Substitutions in a 94-residue minibinder against urease subunit beta from Corynebacterium

The target is urease subunit beta from Corynebacterium.
Target sequence: MSSGFNAYITQPGEIVMNEGRATVTVSVANTGDRAIQVGSHYHFFEANAALEFDREAAYGRHLAIPSGLAIRFEPGDTREVELVDFGGARVLYGFSNLVDGPLDDEEIREQAMRRLEDFLKNSNSEDNVAQQRITPHEE
Starting binder sequence: GDDEDEAYFFLRVSDDEFVALIFSPWKDENGNLNIKILEANLYDSDFIELEDFNDYSEYYSFSSDELAEKFGGLSDQEIVKKVLQAAVEEILAQ

The predicted pose of the binder on its target:
Amino acid sequence: MSSGFNAYITQPGEIVMNEGRATVTVSVANTGDRAIQVGSHYHFFEANAALEFDREAAYGRHLAIPSGLAIRFEPGDTREVELVDFGGARVLYGFSNLVDGPLDDEEIREQAMRRLEDFLKNSNSEDNVAQQRITPHEE
Amino acid sequence: GDDEDEAYFFLRVSDDEFVALIFSPWKDENGNLNIKILEANLYDSDFIELEDFNDYSEYYSFSSDELAEKFGGLSDQEIVKKVLQAAVEEILAQ
Repeated sequence: MSSGFNAYITQPGEIVMNEGRATVTVSVANTGDRAIQVGSHYHFFEANAALEFDREAAYGRHLAIPSGLAIRFEPGDTREVELVDFGGARVLYGFSNLVDGPLDDEEIREQAMRRLEDFLKNSNSEDNVAQQRITPHEE
Repeated sequence: GDDEDEAYFFLRVSDDEFVALIFSPWKDENGNLNIKILEANLYDSDFIELEDFNDYSEYYSFSSDELAEKFGGLSDQEIVKKVLQAAVEEILAQ
């Protein structure tokens, strides 16, 4: 059932009065040489390292688009996207293995920020893909 | 029902394929660690759904004694991850 695409447009810059924090907007640049797609419920914090954006703002958030859809970032493209907090249990495992636990646990979050540094340092799209299945190394 | 809190597991299983699990983890009042897998899907690298494992439904429950015996003092997070990885392997072996 792939024809359920909505004309839903997540509009960058839409004013969300920050009282409820329903969405945040980030500017995303694809600095790689290949197109990158990110699905609606991918943990945006852990997205391909070739995408440059405010990763701290993306922690615990996914694209604010209808479930099952995706946004494509072409090589050299820069565009704004809206992100929303994960709901539900707020527990994530896998992706780029930066979290693997409860998003709101302080130690988990601190570890995720440290893992992010190594993840971005190893920013080769092939290496990033392969490393999604292994624990990020520490020095 | 399915009004339990949902958690997400997303695992790359090949160069071009990912398995996504929606699951519900909780520890009950008796100290049992419970993991219920609600949904399992296969996606390609463009996030196009390749397969829906709608018939796959698993429920894991481990008492405190079983946790100590089977997982030797691993944290709840490590145990959940191991269980989810094993579930993906089982799904792909079908």
Everything below, the structures as well as the verdicts on binding, comes out of computation; none of it has been measured at the bench.

Introducing F47N into the starting binder will lower binding to the target, according to the prediction. F47 sits in a binder loop, where its ring rests against target residues Q37, V38, G39 and Y42. N47 keeps only the contact with G39. The likely reason is size and polarity: asparagine is smaller than phenylalanine and polar, so it covers less of this patch. The baseline remains the starting design, with F47.

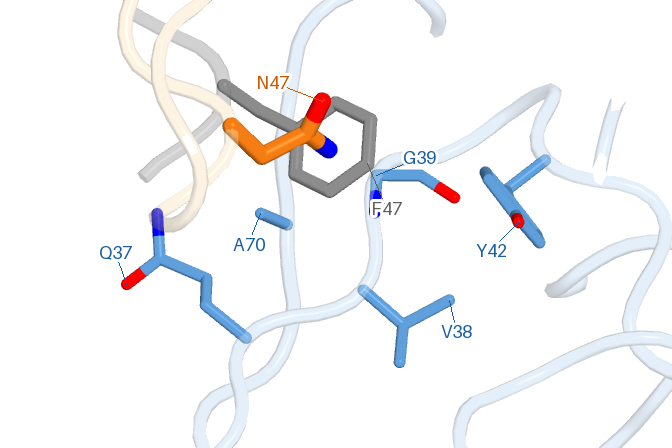
Close-up of F47N, with the old side chain in gray, the new one in orange and target residues Q37, V38, G39, Y42 and A70 in blue. Throughout, dashed lines are the polar contacts of just the one model drawn; the discussion ignores those that don't recur across predictions.

Owing to F10W, the complex strengthens in the model's prediction. Residue 10 is on the binder's first strand, with its side chain against the target's Y42 and F95 and its backbone hydrogen bonded to the backbones of Y93 and F95. W10 keeps all of that, and its neighbor L11 picks up a contact with the target's I134. Tryptophan probably helps by offering a larger aromatic surface to the same two aromatic residues. F10W is carried forward, so the baseline now has W10.

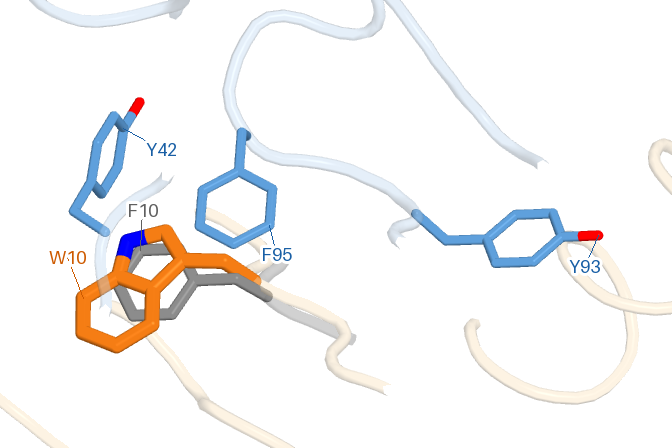
Close-up of F10W, with target residues Y42, Y93 and F95.

With F9V + W10M, binding is predicted to weaken by a wide margin. Both residues are on the first strand. In the baseline, F9 touches the target's Y93 and G94, while W10 covers Y42 and F95. The mutant gives no reliable placement on the target, so there are no new contacts to compare. Both substitutions replace an aromatic side chain with a non-aromatic one, which may be the problem, but the pair can't tell us which loss matters more. The baseline keeps F9 and W10.

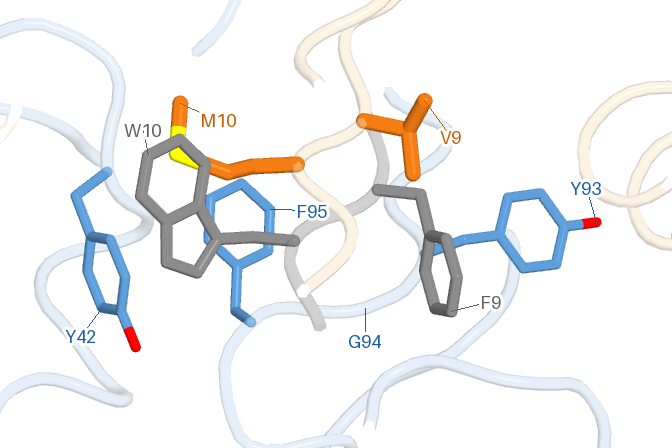
Close-up of F9V and W10M, with target residues Y42, Y93, G94 and F95.

In terms of binding the target, Y8M + F9L presumably makes the binder inferior to the baseline; that is the model's call. Y8, also on the first strand, lies against the target's H41, F86 and L92, and its backbone pairs with V91 and Y93. M8 keeps the backbone bonds but swaps those three side-chain contacts for one with F95. L9 still touches Y93 but loses G94. The whole binder also shifts, and Q77 on its second helix lets go of Y93. Losing two aromatic rings is a plausible cause, though the shares of the two substitutions stay unknown. The baseline is unchanged.

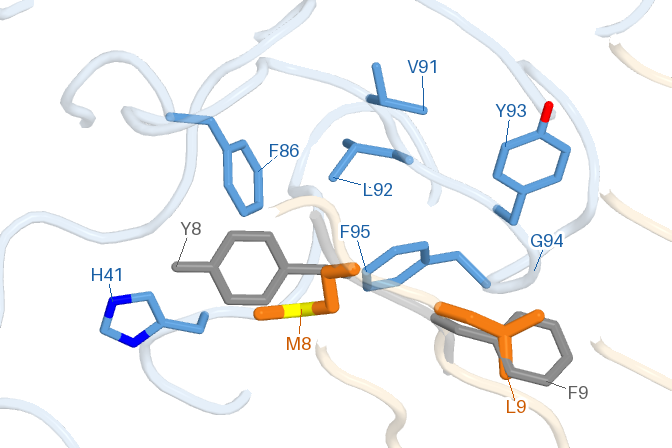
Close-up of Y8M and F9L, with target residues H41, F86, V91, L92, Y93, G94 and F95.

Introducing Q77M + V88F will lower binding to the target by a large amount, the model predicts. Both positions are on the binder's second helix: Q77 contacts the target's Y93 and P102, and V88 contacts I134. No trustworthy docked structure comes back for this mutant. Methionine gives up glutamine's polar group and phenylalanine is bulkier than valine, but the contacts don't show whether either change is to blame. Q77 and V88 stay in the baseline.

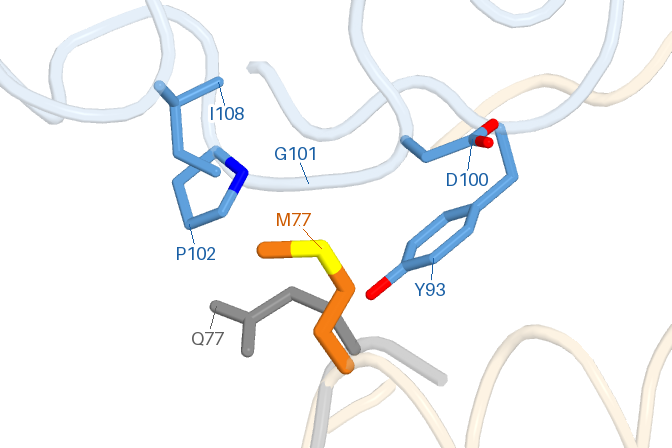
Close-up of Q77M, laid onto the earlier design's pose, with target residues Y93, D100, G101, P102 and I108.

Owing to F9I + D46Q, the complex weakens badly in the prediction. F9 is the strand residue against the target's Y93 and G94. D46 is in the loop next to F47, where it packs on the target's Q37 and its backbone hydrogen bonds to that same residue. The model can't settle on a bound arrangement for the mutant. Isoleucine removes the ring at position 9 and glutamine removes the negative charge at 46; either could contribute, and nothing here separates them. The baseline holds on to F9 and D46.

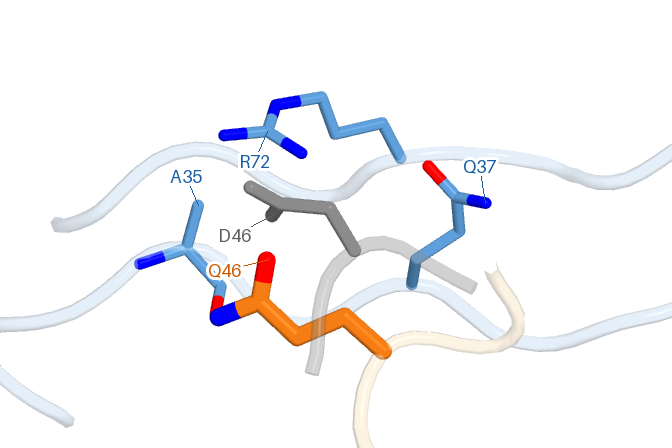
Close-up of D46Q, with target residues A35, Q37 and R72.

With D5L + F23L, binding weakens sharply, again as a prediction. D5 is in the loop before the first strand and only grazes the target's G88 and A89. F23, on the second strand, packs against Y93. The mutant has no dependable bound pose. F23 has the firmer contact of the two, so losing its aromatic ring is a reasonable suspect, but D5L also replaces a charged side chain with a greasy one, and the pair was made together. Neither is kept.

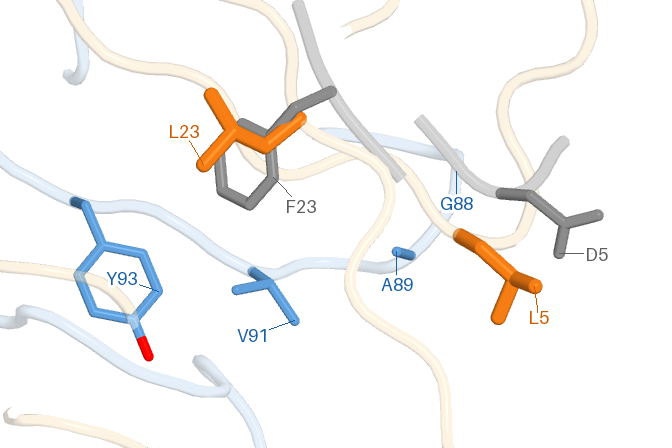
Close-up of D5L and F23L, laid onto the earlier design's pose, with target residues G88, A89, V91 and Y93.

In terms of binding the target, A7L presumably makes the binder far inferior to the baseline, by the model's estimate. A7 is a small first-strand residue resting on the target's V91. With leucine there, the model loses confidence in how the binder docks at all. This is a single substitution, so the effect belongs to it. My inference is that the extra bulk doesn't fit where alanine did. A7 stays.

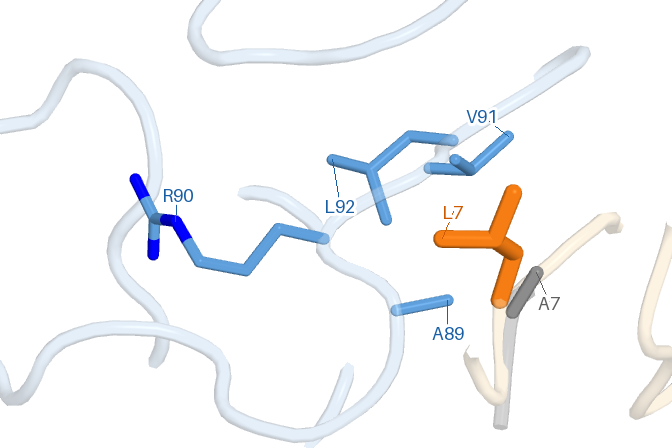
Close-up of A7L, laid onto the earlier design's pose, with target residues A89, R90, V91 and L92.

Introducing R12M + F47G will lower binding to the target, and by a lot, in the prediction. R12, at the far end of the first strand, has only light contact with the target's V129, A130, Q132 and R133. F47 has a fuller set: Q37, V38, G39, Y42 and, in this baseline, A70. The mutant yields no convincing complex. Glycine has no side chain to cover that patch, which fits the earlier loss with F47N, but the loss of arginine's charge can't be ruled out as a contributor. The baseline keeps both residues.

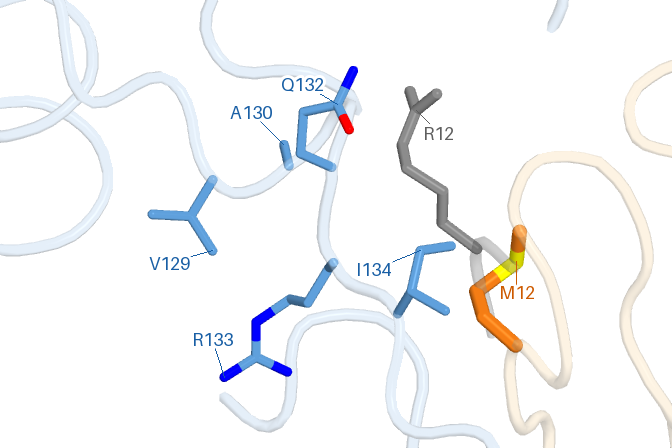
Close-up of R12M, with target residues V129, A130, Q132, R133 and I134.

Owing to Y8W + R12K, the complex weakens greatly, as modelled. This one is awkward, because the contacts look fine. W8 keeps Y8's neighbors H41, F86 and L92 on the target, adds F95, and retains the backbone bonds with V91 and Y93. K12 packs on Q132 and I134 where R12 had only light touches, and Q77 gains a side-chain hydrogen bond to the backbone of D100. Nothing in that list explains the drop, so I'd leave it unexplained. Y8 and R12 remain.

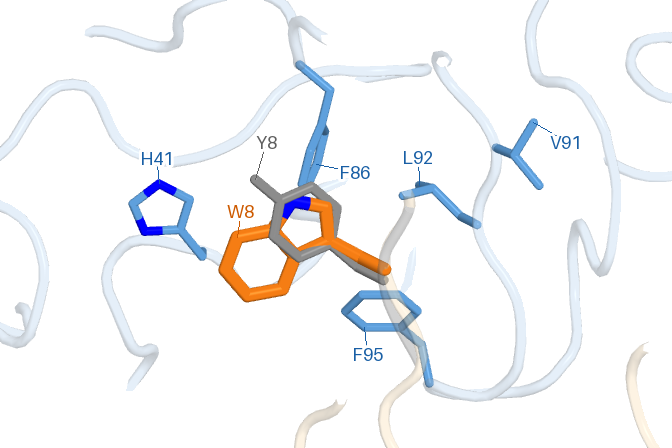
Close-up of Y8W, with target residues H41, F86, V91, L92 and F95.

With P25L + Q77D, binding improves, the model predicts. P25 is on the second strand and has no lasting contact with the target; L25 just brushes V91 and Y93. On the second helix, Q77 packs on Y93 and P102, while D77 drops P102 but stays on Y93 and adds a hydrogen bond to it. L11 loses its contact with I134 along the way. The new polar bond to Y93 may be what helps, but P25L came in at the same time, so the credit can't be assigned. Both are carried forward, and the baseline now has W10, L25 and D77.

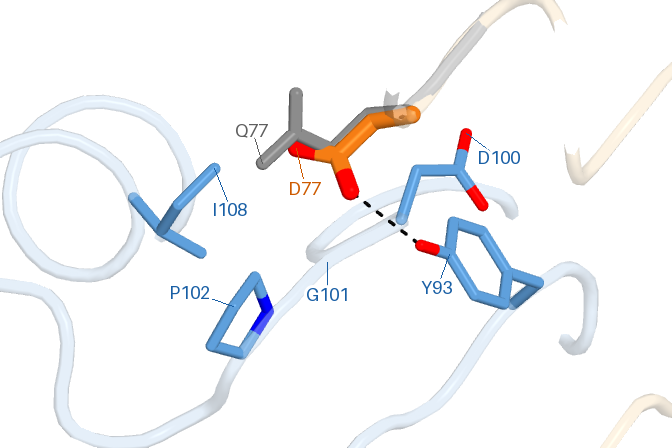
Close-up of Q77D, with target residues Y93, D100, G101, P102 and I108.

In terms of binding the target, F9I + S45R presumably makes the binder much inferior to the baseline, judging by the prediction. F9 makes its usual contacts with the target's Y93 and G94, and S45, in the loop, lightly touches Q37. The mutant again has no pose worth trusting. Isoleucine lacks the aromatic ring, and arginine brings bulk and positive charge to a spot held by a small serine; which one hurts is open. The baseline is unchanged.

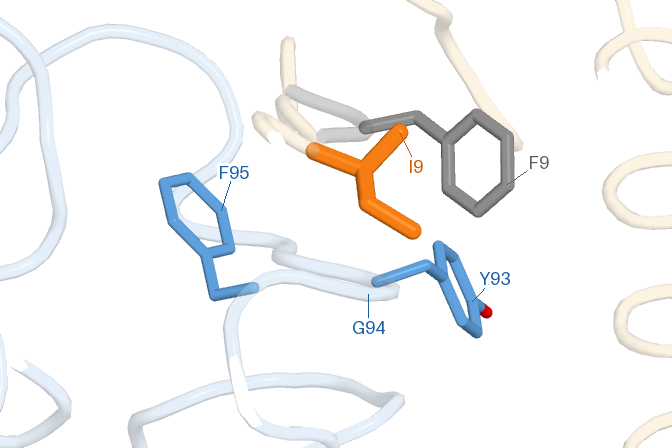
Close-up of F9I, laid onto the earlier design's pose, with target residues Y93, G94 and F95.

Introducing F9L on its own will lower binding to the target, the model says. L9 still packs on the target's Y93 but no longer reaches G94. The binder shifts as well: Y8 loses F95 and K81 loses its hydrogen bond to N97, while L11 regains I134. Leucine is smaller than phenylalanine and has no ring, which probably makes it a poorer partner for Y93. With no second substitution here, the loss is attributable to position 9. F9 stays.

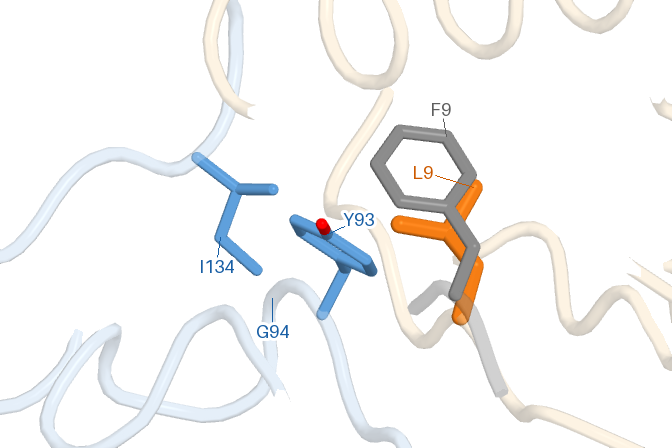
Close-up of F9L, with the old binder laid onto the new pose and target residues Y93, G94 and I134.

Owing to F47H + K81Y, the complex strengthens, according to the prediction. In the loop, H47 gives up F47's contact with the target's Q37, keeps V38, G39 and Y42, and adds a side-chain hydrogen bond to the backbone of G39. On the second helix, K81 has a salt bridge with D100 and a hydrogen bond to N97. Y81 loses the salt bridge but keeps the N97 bond, still packs on D100 and gains Y93. Both new residues combine a ring with a polar group, which plausibly suits these mixed surroundings, though the pair doesn't show how much each adds. Both go into the baseline.

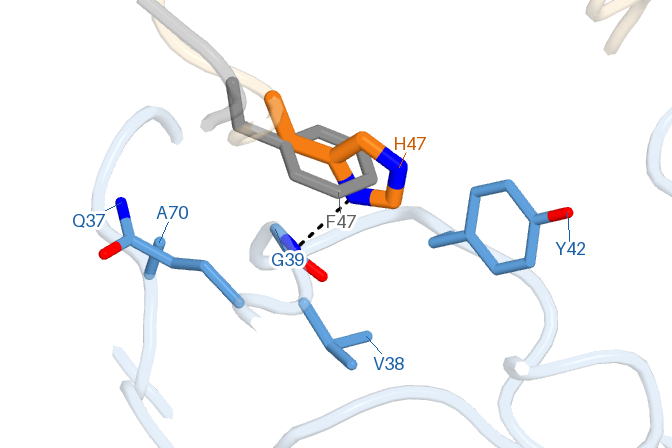
Close-up of F47H, with target residues Q37, V38, G39, Y42 and A70.

With K27R + L84I, binding weakens by a large margin in the model. K27, on the second strand, has no steady contact with the target, and arginine keeps its positive charge. L84, on the second helix, packs on the target's Y93, and isoleucine is a close relative of the same size. The model finds no firm pose, and such mild changes don't make the reason obvious. K27 and L84 are retained.

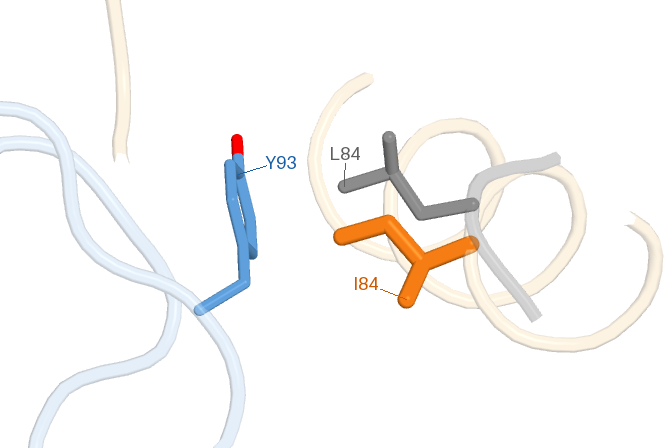
Close-up of L84I, laid onto the earlier design's pose, with target residue Y93.

In terms of binding the target, K27L + D77Y presumably makes the binder inferior to the baseline, as computed. Position 27 makes no steady contact before or after. D77 has both packing and a hydrogen bond with the target's Y93; Y77 keeps the packing only. Losing that polar bond is a sensible explanation, with the caveat that K27L also removes a charge. The baseline keeps K27 and D77.

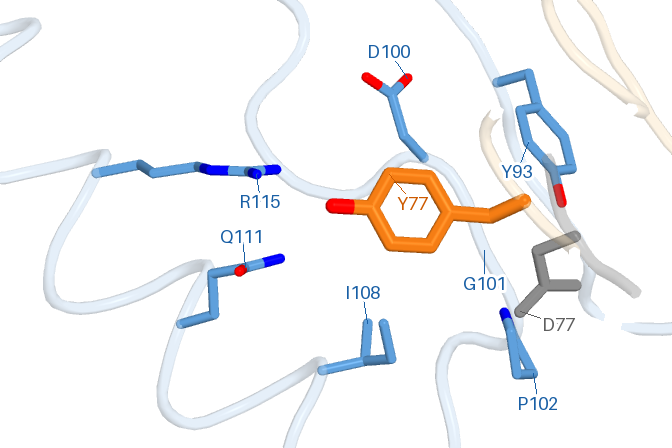
Close-up of D77Y, with target residues Y93, D100, G101, P102, I108, Q111 and R115.

The best design overall is therefore the mutant that gained F47H + K81Y, which also carries F10W, P25L and Q77D. It is predicted to bind far better than the starting design, with a confident modelled interface.
Final binder sequence: GDDEDEAYFWLRVSDDEFVALIFSLWKDENGNLNIKILEANLYDSDHIELEDFNDYSEYYSFSSDELAEKFGGLSDDEIVYKVLQAAVEEILAQ

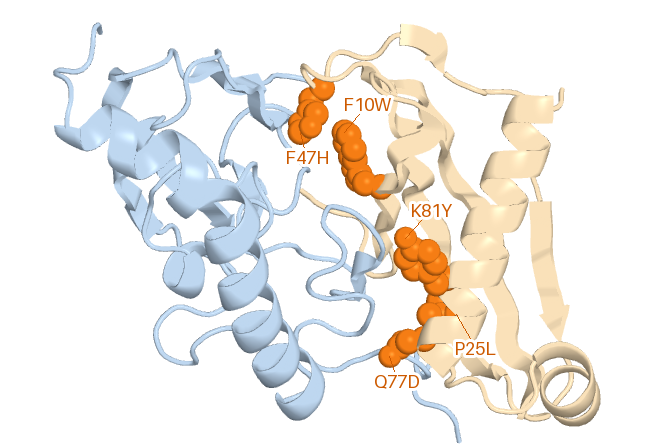
The whole final complex, with the target in pale blue, the binder in pale orange and the side chains that differ from the start as orange spheres.

So what do the predictions favor on this target? Start with the first strand, whose backbone pairs with the target's V91, Y93 and F95. Keep alanine at 7, since leucine alone is predicted to be very costly. Keep phenylalanine at 9: leucine alone loses, and valine and isoleucine appear only in losing pairs. Use tryptophan at 10 against Y42 and F95. Tyrosine at 8 is the safe choice, as methionine and tryptophan both sit in losing pairs, the latter for no visible reason.

The target's Y93 is the hub. F23, D77, V80, Y81 and L84 all gather on it along with F9, so it calls for aromatic and greasy side chains plus a polar partner. Aspartate at 77 fills that last role in the better pair, while methionine and tyrosine there come with losses. Y81 also reaches N97 and D100. Leucine at 23 and isoleucine at 84 each belong to a pair that fails badly, which is a reason for caution rather than proof.

In the loop, the patch around V38, G39 and Y42 wants a ring at 47, and histidine, which adds a hydrogen bond, is in the best design. Avoid asparagine there, and probably glycine. Leave D46 beside Q37 unless it can be tested alone. The same goes for D5, R12, K27, S45 and V88, which changed only alongside something else.